# Reading a nanobody interface through its mutations

An exposed β-strand poses two chemical problems at once. Its backbone needs precisely aligned hydrogen-bond partners, while its mixture of charged and hydrophobic side chains needs neighbors that cover carbon without stranding charge. Such a strand forms our site on the polymerase beta nucleotidyltransferase domain-containing protein from Sphingobacteriaceae. All structures here are model-generated, and their effects on binding are computed, not measured.

Target: MTDYLKIVKEIILKRVPLRDYSVFLFGSRARATNHDKSDIDVGVWGNAPLSKFLKSDLQDELDESIVPYKIDVIDFYKASDEFKAQALQKIEIWSLSKDSKLNSEASPKL

Starting nanobody: QVQLQESGGGLVQAGGSLRLSCATSTHTSGLLIVAWFRQAPGKEREFVAVLLWETGITDYANSVKNRFTISRDNAKNTVYLQMNSLKPEDTAVYYCAALEGNIFTILAEYYNNWGQGTQVTVSS

Folding the sequences together gives this model.
Amino acid sequence: MTDYLKIVKEIILKRVPLRDYSVFLFGSRARATNHDKSDIDVGVWGNAPLSKFLKSDLQDELDESIVPYKIDVIDFYKASDEFKAQALQKIEIWSLSKDSKLNSEASPKL
Amino acid sequence: QVQLQESGGGLVQAGGSLRLSCATSTHTSGLLIVAWFRQAPGKEREFVAVLLWETGITDYANSVKNRFTISRDNAKNTVYLQMNSLKPEDTAVYYCAALEGNIFTILAEYYNNWGQGTQVTVSS
């Protein structure tokens, strides 16, 4: 059985500057409520927006991988408070940034 | 598996304060996430507060935000819940729970280590 989450994790952790950004799985796969073809939702969160160039390159590498599912990389810096509150009820942490500041009125942002 | 021992419950008048303690054993696998839940008679267990041990990241239920503070003491391997401005509706059994690994969650069903509970009673 091919471990597609491991492939996605390796691609993302290679490209994202982990000193500045935390990386985590969220959505149905983090909650274990996913179906066979559910999206893979990955959050990236730092004290500044993720570079558009970096995000584009990351998405291109993910699209060219053998992973057969849609992979959504979401920059939580720009996400609404409502989206963050729902997404962060349960997450699987892939990397924590010590330099990321968390300012939450509802939930920690990592 | 992390072992948990709660203490500090009791009877307190409304407006008062109480500090709960959750002594933890040393964790050996991944990150340590420690949470407080509470259960009033006839109600479901509800989330109160959570702390990610390694970073100090916290979250709180809206009903306790700004009144309760979760914290840690690394030297004593202990998580605290400081409860201020207590109200009769805070009356419940309070449970410490822990999860090792890389899952951060406010959802009780994912926690696999639980203390025995400590009673907090807030009189009006």
């Amino acid at each position: 059985m091919t471990d597609y989450l491991k492939i996605v994790k390796e691609i993302i952790l290679k490209r994202v500057p982990l000193r500045d950004y935390s990386v985590f799985l969220f959505g149905s796969r983090a909650r274990a409520t996913n179906h066979d073809k559910s999206d893979i939702d990955v959050g990236v969160w730092g004290n500044a927006p993720l570079s558009k160039f970096l995000k584009s390159d990351l998405q291109d590498e993910l699209d060219e991988s053998i992973v057969p599912y849609k992979i959504d990389v979401i920059d939580f810096y720009k996400a609404s408070d409502e989206f963050k509150a729902q997404a962060l009820q349960k997450i699987e942490i892939w990397s924590l940034s010590k330099d990321s500041k968390l300012n939450s009125e509802a939930s920690p942002k990592l | 598996q992390v072992q948990l021992q709660e203490s500090g419950g009791g009877l307190v008048q409304a407006g008062g304060s109480l500090r709960l303690s959750c002594a933890t054993s040393t964790h050996t696998s991944g990150l340590l996430i420690v949470a407080w839940f509470r259960q009033a008679p006839g109600k479901e267990r509800e989330f109160v507060a959570v702390l990610l041990w390694e970073t100090g990241i916290t979250d709180y239920a809206n009903s306790v935000k700004n009144r309760f503070t979760i914290s840690r003491d690394n030297a004593k391997n202990t998580v605290y819940l400081q409860m201020n401005s207590l109200k009769p509706e805070d009356t419940a059994v309070y449970y410490c729970a822990a999860l090792e690994g890389n899952i951060f969650t406010i959802l009780a069903e994912y926690y696999n280590n639980w203390g025995q509970g400590t009673q907090v009673t807030v009189s009006s």

Numbering runs sequentially along each chain, without an antibody scheme. Residues belong to the nanobody unless identified as the target's.

Initially, Asn102, Phe104 and Ile106 in CDR3 pair their backbones with target Ile93, Ile91 and Gln89, respectively. CDR1 and CDR2 meet hydrophobic residues nearby. Each round mutates the best design so far, the parent sequence, and is compared with it.

## Round 1: Leu107Asn

Leu107 in CDR3 only grazes target Gln89 and Lys90. Replacing it with asparagine is predicted to be strongly deleterious, and no reliable complex emerges. Such light contacts do not explain the loss, although leucine may help support the loop.

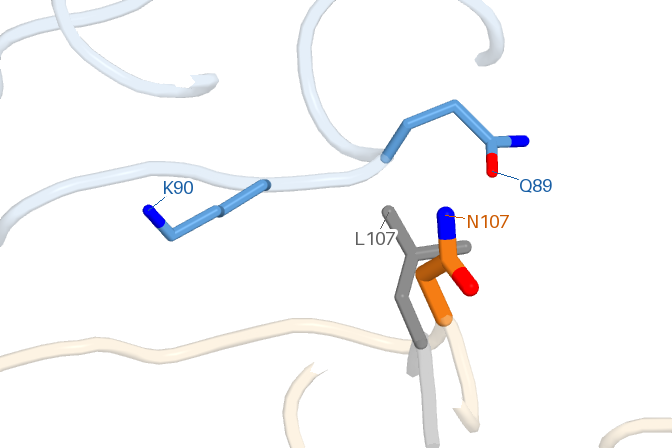
Leu107Asn near target Gln89 and Lys90, with the old side chain in gray, the new in orange and target residues in blue. Throughout, dashed lines are the polar contacts of just the one model drawn; the discussion ignores those that don't recur across predictions.

## Round 2: Ile103Asp and Ile106Tyr

In CDR3, Ile103 rests against target Lys90 and Glu92, and Ile106 against target Gln89. The double mutant ranks far lower, with its placement uncertain. Aspartate may repel the target's glutamate, or tyrosine may crowd the backbone pairing.

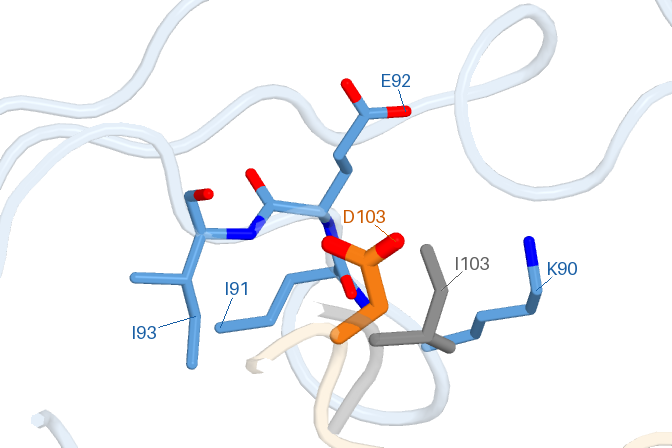
Ile103Asp, overlaid on the parent pose, beside target Lys90 through Ile93.

## Round 3: Phe104Ile and Tyr110Leu

Phe104 covers target Ile91, while Tyr110, also in CDR3, lies along target Lys90 and hydrogen-bonds to the backbone of target Arg31. The calculation strongly disfavors this pair and settles on no pose. Both mutations remove a flat aromatic surface, and either loss could matter.

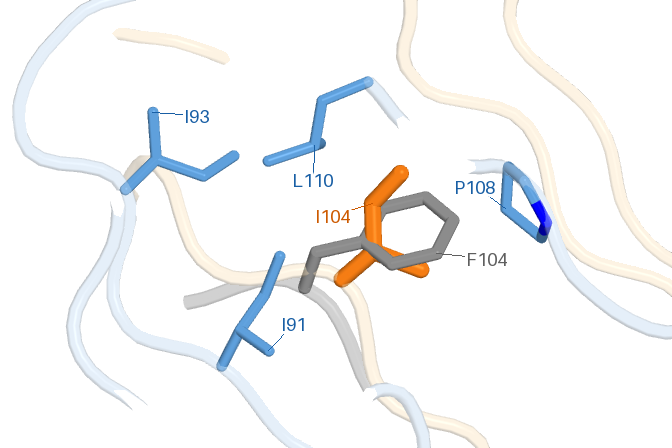
Phe104Ile, overlaid on the parent pose, with target Ile91, Ile93, Pro108 and Leu110.

## Round 4: Ile103Leu and Ile106Ser

These mutations revisit the isoleucines facing target Lys90, Glu92 and Gln89. By the model, the variant is much less likely to bind, and its geometry is unresolved. Serine gives up hydrophobic bulk and leucine moves a branch point, so the loop may become less well organized.

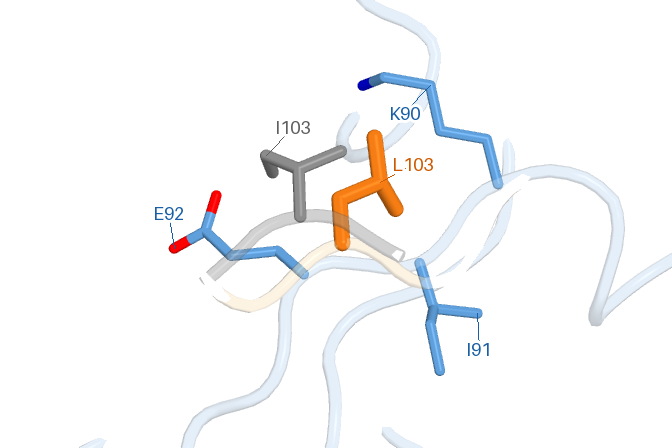
Ile103Leu, overlaid on the parent pose, near target Lys90, Ile91 and Glu92.

## Round 5: Leu52Arg, Ile57Leu and Asp59Glu

In CDR2, Leu52 contacts target Leu96, Ile57 meets target Leu102, Pro108 and Leu110, and Asp59 skims target Ser107 and Pro108. The variant scores far below the parent sequence and yields no dependable structure. A charge beside target Leu96 is one plausible cost, though three changes obscure the cause.

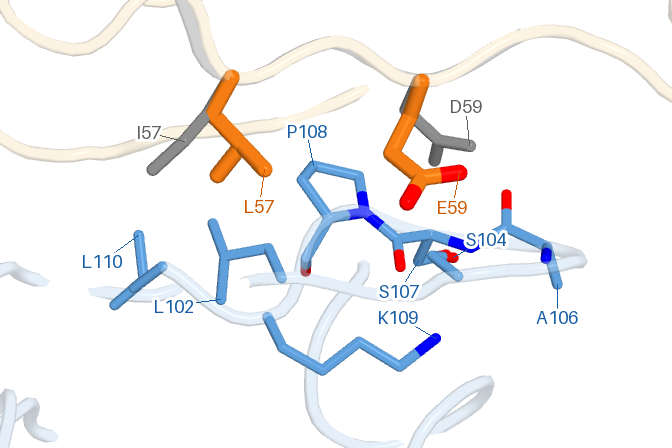
Ile57Leu and Asp59Glu, overlaid on the parent pose, near target Leu102 and Ser107 through Leu110.

## Round 6: Leu31Ile and Leu52Tyr

Leu31 in CDR1 touches target Ile93 and shares target Leu96 with Leu52. Together these mutations are predicted to be highly deleterious, leaving the binding mode undefined. Both retain hydrophobic surface, which suggests that shape also matters here.

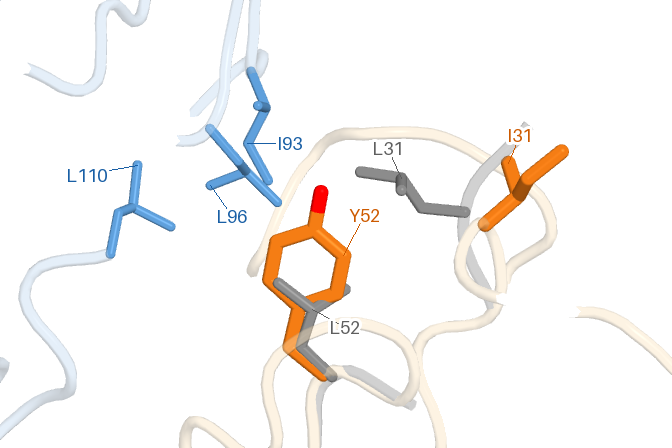
Leu31Ile and Leu52Tyr, overlaid on the parent pose, with target Ile93, Leu96 and Leu110.

## Round 7: Thr58Val, Thr105Leu and Leu107Ile

Thr58 in CDR2 brushes target Pro108, and Leu107 brushes target Gln89 and Lys90. Thr105 in CDR3 hydrogen-bonds to the backbone of target Gln89 and contacts target Lys90. This combination ranks far lower, without a credible pose. Leucine cannot replace the hydroxyl of Thr105, a possible contributor.

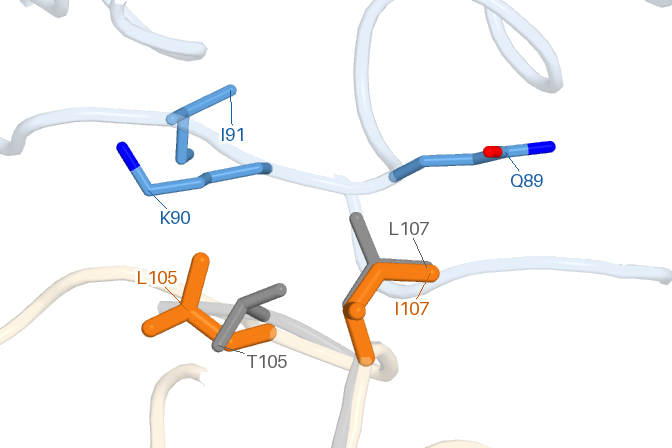
Thr105Leu and Leu107Ile, overlaid on the parent pose, along target Gln89, Lys90 and Ile91.

## Round 8: Asn102Ser, Ile103Leu and Ile106Leu

Asn102 bonds to the backbone of target Ile93 through both its backbone and side chain, while the isoleucines meet target Lys90, Glu92 and Gln89. The variant is heavily disfavored by the calculation, which cannot place it reliably. Serine may be too short for asparagine's bond, but no mutation is isolated.

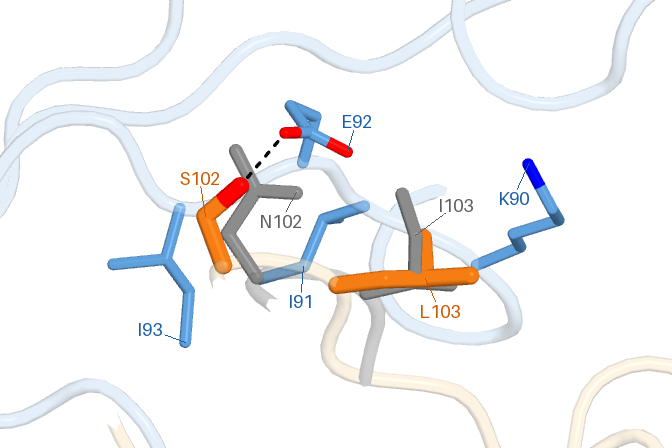
Asn102Ser and Ile103Leu beside target Lys90 through Ile93.

## Round 9: Thr55Gly and Tyr110Phe

Thr55 in CDR2 lightly touches target Leu96, and Tyr110 engages target Arg31 and Lys90. This pair is predicted to be beneficial and becomes the parent sequence.

The pose shifts. Gly55 remains at the fringe of target Leu96, and Phe110 keeps the contact with target Lys90 but loses the hydrogen bond. These contacts do not explain the gain; glycine may allow CDR2 a more comfortable turn.

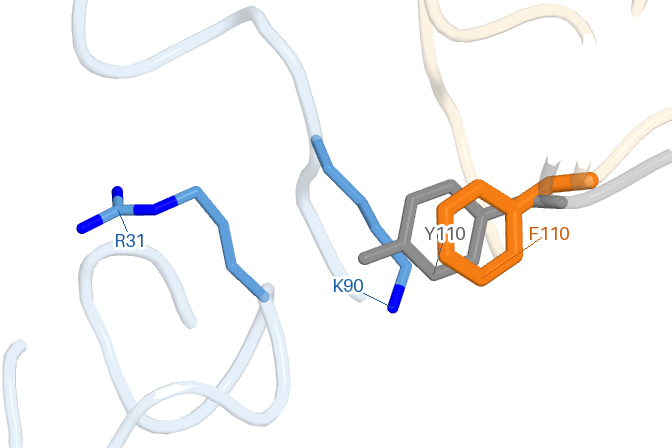
Tyr110Phe with target Arg31 and Lys90.

## Round 10: Leu31Arg, Ile57Arg and Phe110Tyr

In the new parent sequence, these positions contact target Ile93, Leu102 and Lys90, respectively. The triple mutant scores below it.

In a shifted pose, Arg57 adds target Trp45, Tyr110 regains its bond to target Arg31, and Glu54 meets target Leu96. Arg31 of the nanobody stays against target Ile93, where a charge may cost more than the added contacts return.

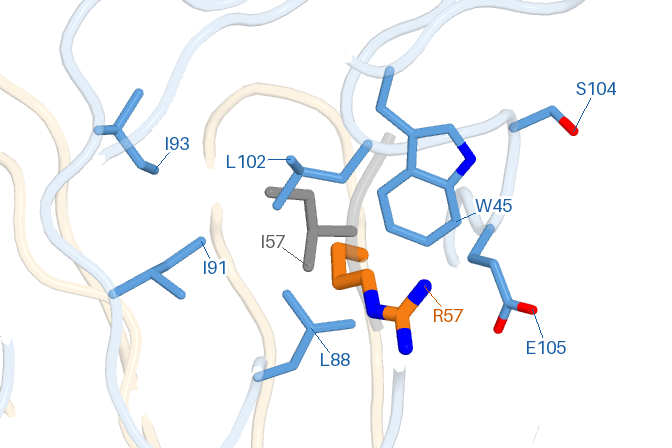
Ile57Arg among target residues including Trp45, Leu102 and Glu105.

## Round 11: Leu31Arg and Phe104Tyr

Leu31 sits against target Ile93, and Phe104 against target Ile91. With both mutated, the model finds binding less likely.

The pose moves, and Arg31 of the nanobody has no stable partner. Tyr104 reaches target Ile93 and Ile57 reaches target Leu96, but Asn102 loses its side-chain hydrogen bond. Both Leu31Arg variants rank lower, suggesting, without proving, that this position suits a hydrophobic residue.

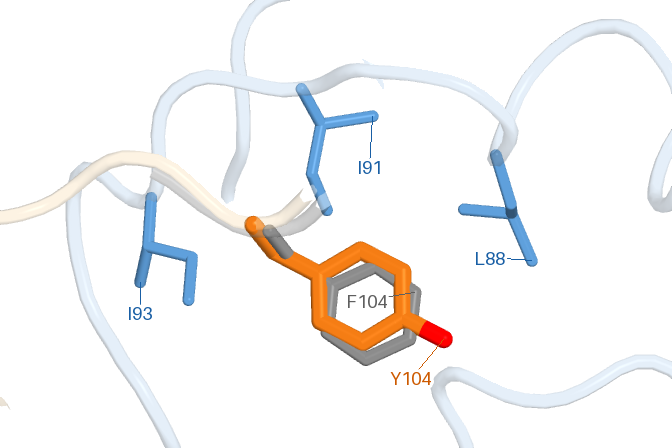
Phe104Tyr near target Leu88, Ile91 and Ile93.

## Round 12: Gly55Gln, Asn102Lys and Thr105Tyr

Gly55 borders target Leu96, while Asn102 and Thr105 bond to the backbone of target Ile93 and Gln89. A strongly deleterious effect is predicted, with no trustworthy complex. Longer side chains probably cannot reproduce those short-range bonds, and glycine's flexibility is also lost.

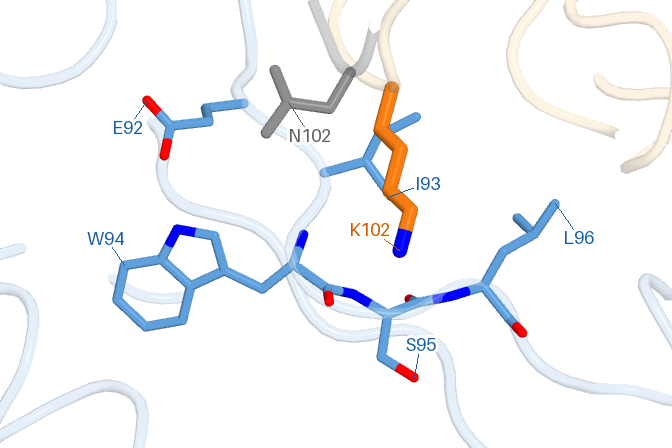
Asn102Lys, overlaid on the parent pose, beside target Glu92 through Leu96.

## Round 13: Ile57Arg and Phe104Tyr

Ile57 contacts target Leu102, and Phe104 pairs with and covers target Ile91. The double mutant ranks far below the parent sequence and has no well-defined pose. Each mutation has appeared in a modelled complex already, so a simple clash is an unconvincing explanation.

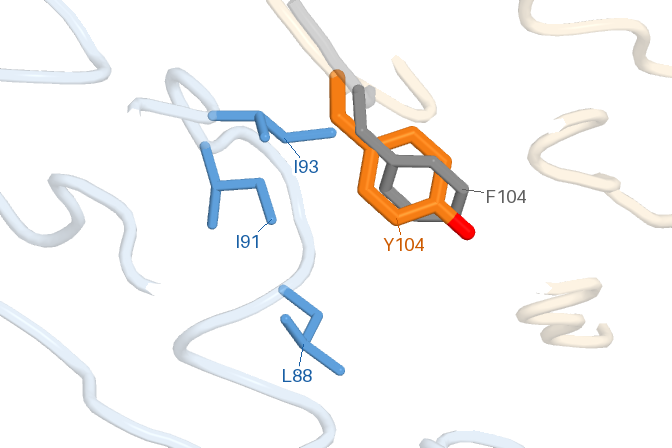
Phe104Tyr, overlaid on the parent pose, with target Leu88, Ile91 and Ile93.

## Round 14: Ile57Arg, Phe104Tyr and Phe110Tyr

The same two mutations, facing target Leu102 and Ile91, now accompany a change to the ring beside target Lys90. The calculation favors this variant, and all three mutations carry forward.

The pose shifts, and Arg57 lies against target Leu102 while bonding to the backbone of target Leu102 and Glu105. Tyr104 preserves its pairing, and Tyr110 bonds to target Arg31. Asp59 gains target Ser107 and Leu110, and Asn102 gains target Glu92.

Only the hydroxyl at position 110 separates this variant from round 13. It may anchor this arrangement, although round 9 shows that it is not always needed.

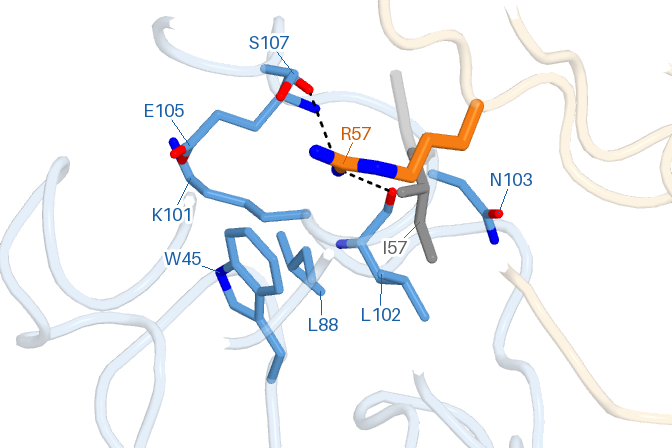
Ile57Arg among target residues including Trp45, Leu102, Glu105 and Ser107.

## Round 15: Ile106Leu

Ile106 pairs with the backbone of target Gln89 and contacts target Gln89 and Leu110. The leucine variant scores above the parent sequence and replaces it.

Leu106 retains only the backbone bond. Leu52 and Tyr104 now meet target Leu102, while the recent contact gains of Asp59 and Asn102 disappear. The benefit therefore seems indirect, perhaps from better enclosure of target Leu102. This mutation also appeared in round 8, so a disfavored combination can conceal a useful change.

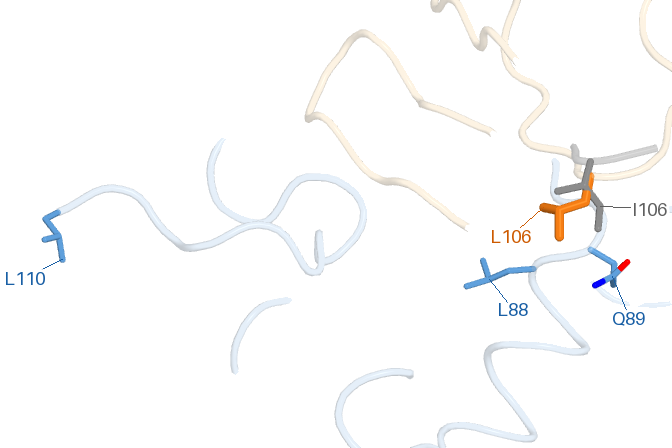
Ile106Leu near target Leu88, Gln89 and Leu110.

## Round 16: Ile103Ala and Tyr110Ser

Ile103 spans target Lys90 and Glu92, while Tyr110 engages target Lys90 and Arg31. The pair is disfavored by the calculation, so the parent sequence stays.

Ala103 only skims target Ile91 and Glu92. Ser110 hydrogen-bonds to target Lys90 and Leu107 moves against it, but the bond to target Arg31 is gone and Tyr104 loses target Leu102. The new contacts apparently cannot repay the lost surface.

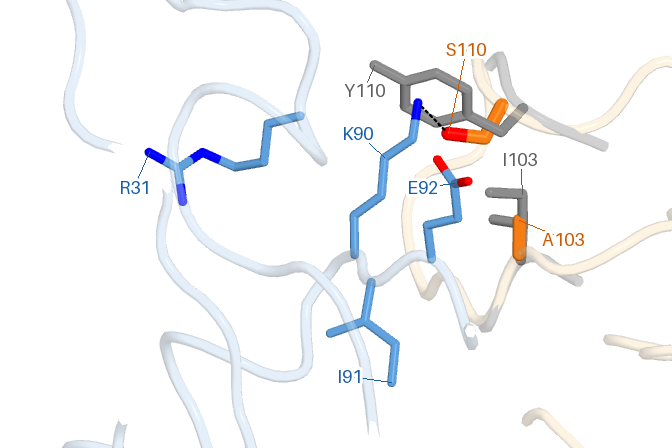
Ile103Ala and Tyr110Ser with target Arg31, Lys90, Ile91 and Glu92.

## The resulting design

The round 15 design is best overall, ranking far above the start with a confidently predicted interface. It carries Thr55Gly, Ile57Arg, Phe104Tyr and Ile106Leu, with position 110 back at tyrosine.

Final nanobody: QVQLQESGGGLVQAGGSLRLSCATSTHTSGLLIVAWFRQAPGKEREFVAVLLWEGGRTDYANSVKNRFTISRDNAKNTVYLQMNSLKPEDTAVYYCAALEGNIYTLLAEYYNNWGQGTQVTVSS

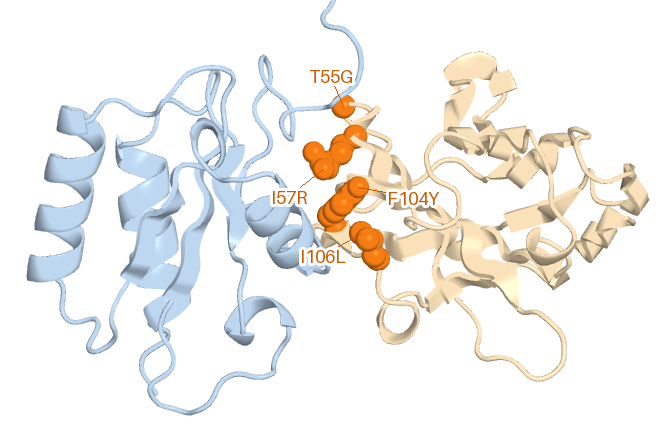
The final complex, with the target in pale blue, the nanobody in pale orange and side chains that differ from the start as orange spheres.

## What this target wants

The predictions favor a CDR3 that pairs through positions 102, 104 and 106 with target Ile93, Ile91 and Gln89. Short polar Asn102 and Thr105 add bonds to the target backbone. The preferred design has isoleucine at 103 across target Lys90 and Glu92, an aromatic ring at 104 over target Ile91, and leucine at 106 and 107.

Around this core, the model favors Leu31 and Leu52 against target Ile93, Leu96 and Leu102, with glycine at 55. Arg57 contacts target Trp45 and bonds to the backbone of target Leu102. Paired with Tyr104, it is favored only when Tyr110 is present to cover target Lys90 and reach target Arg31.

The predictions argue against charge at 31, 52 or 103, polarity at 107, shrinking the rings at 104 and 110, and replacing Asn102 or Thr105. Most of these warnings come from combined mutations, so they remain tentative for any single position.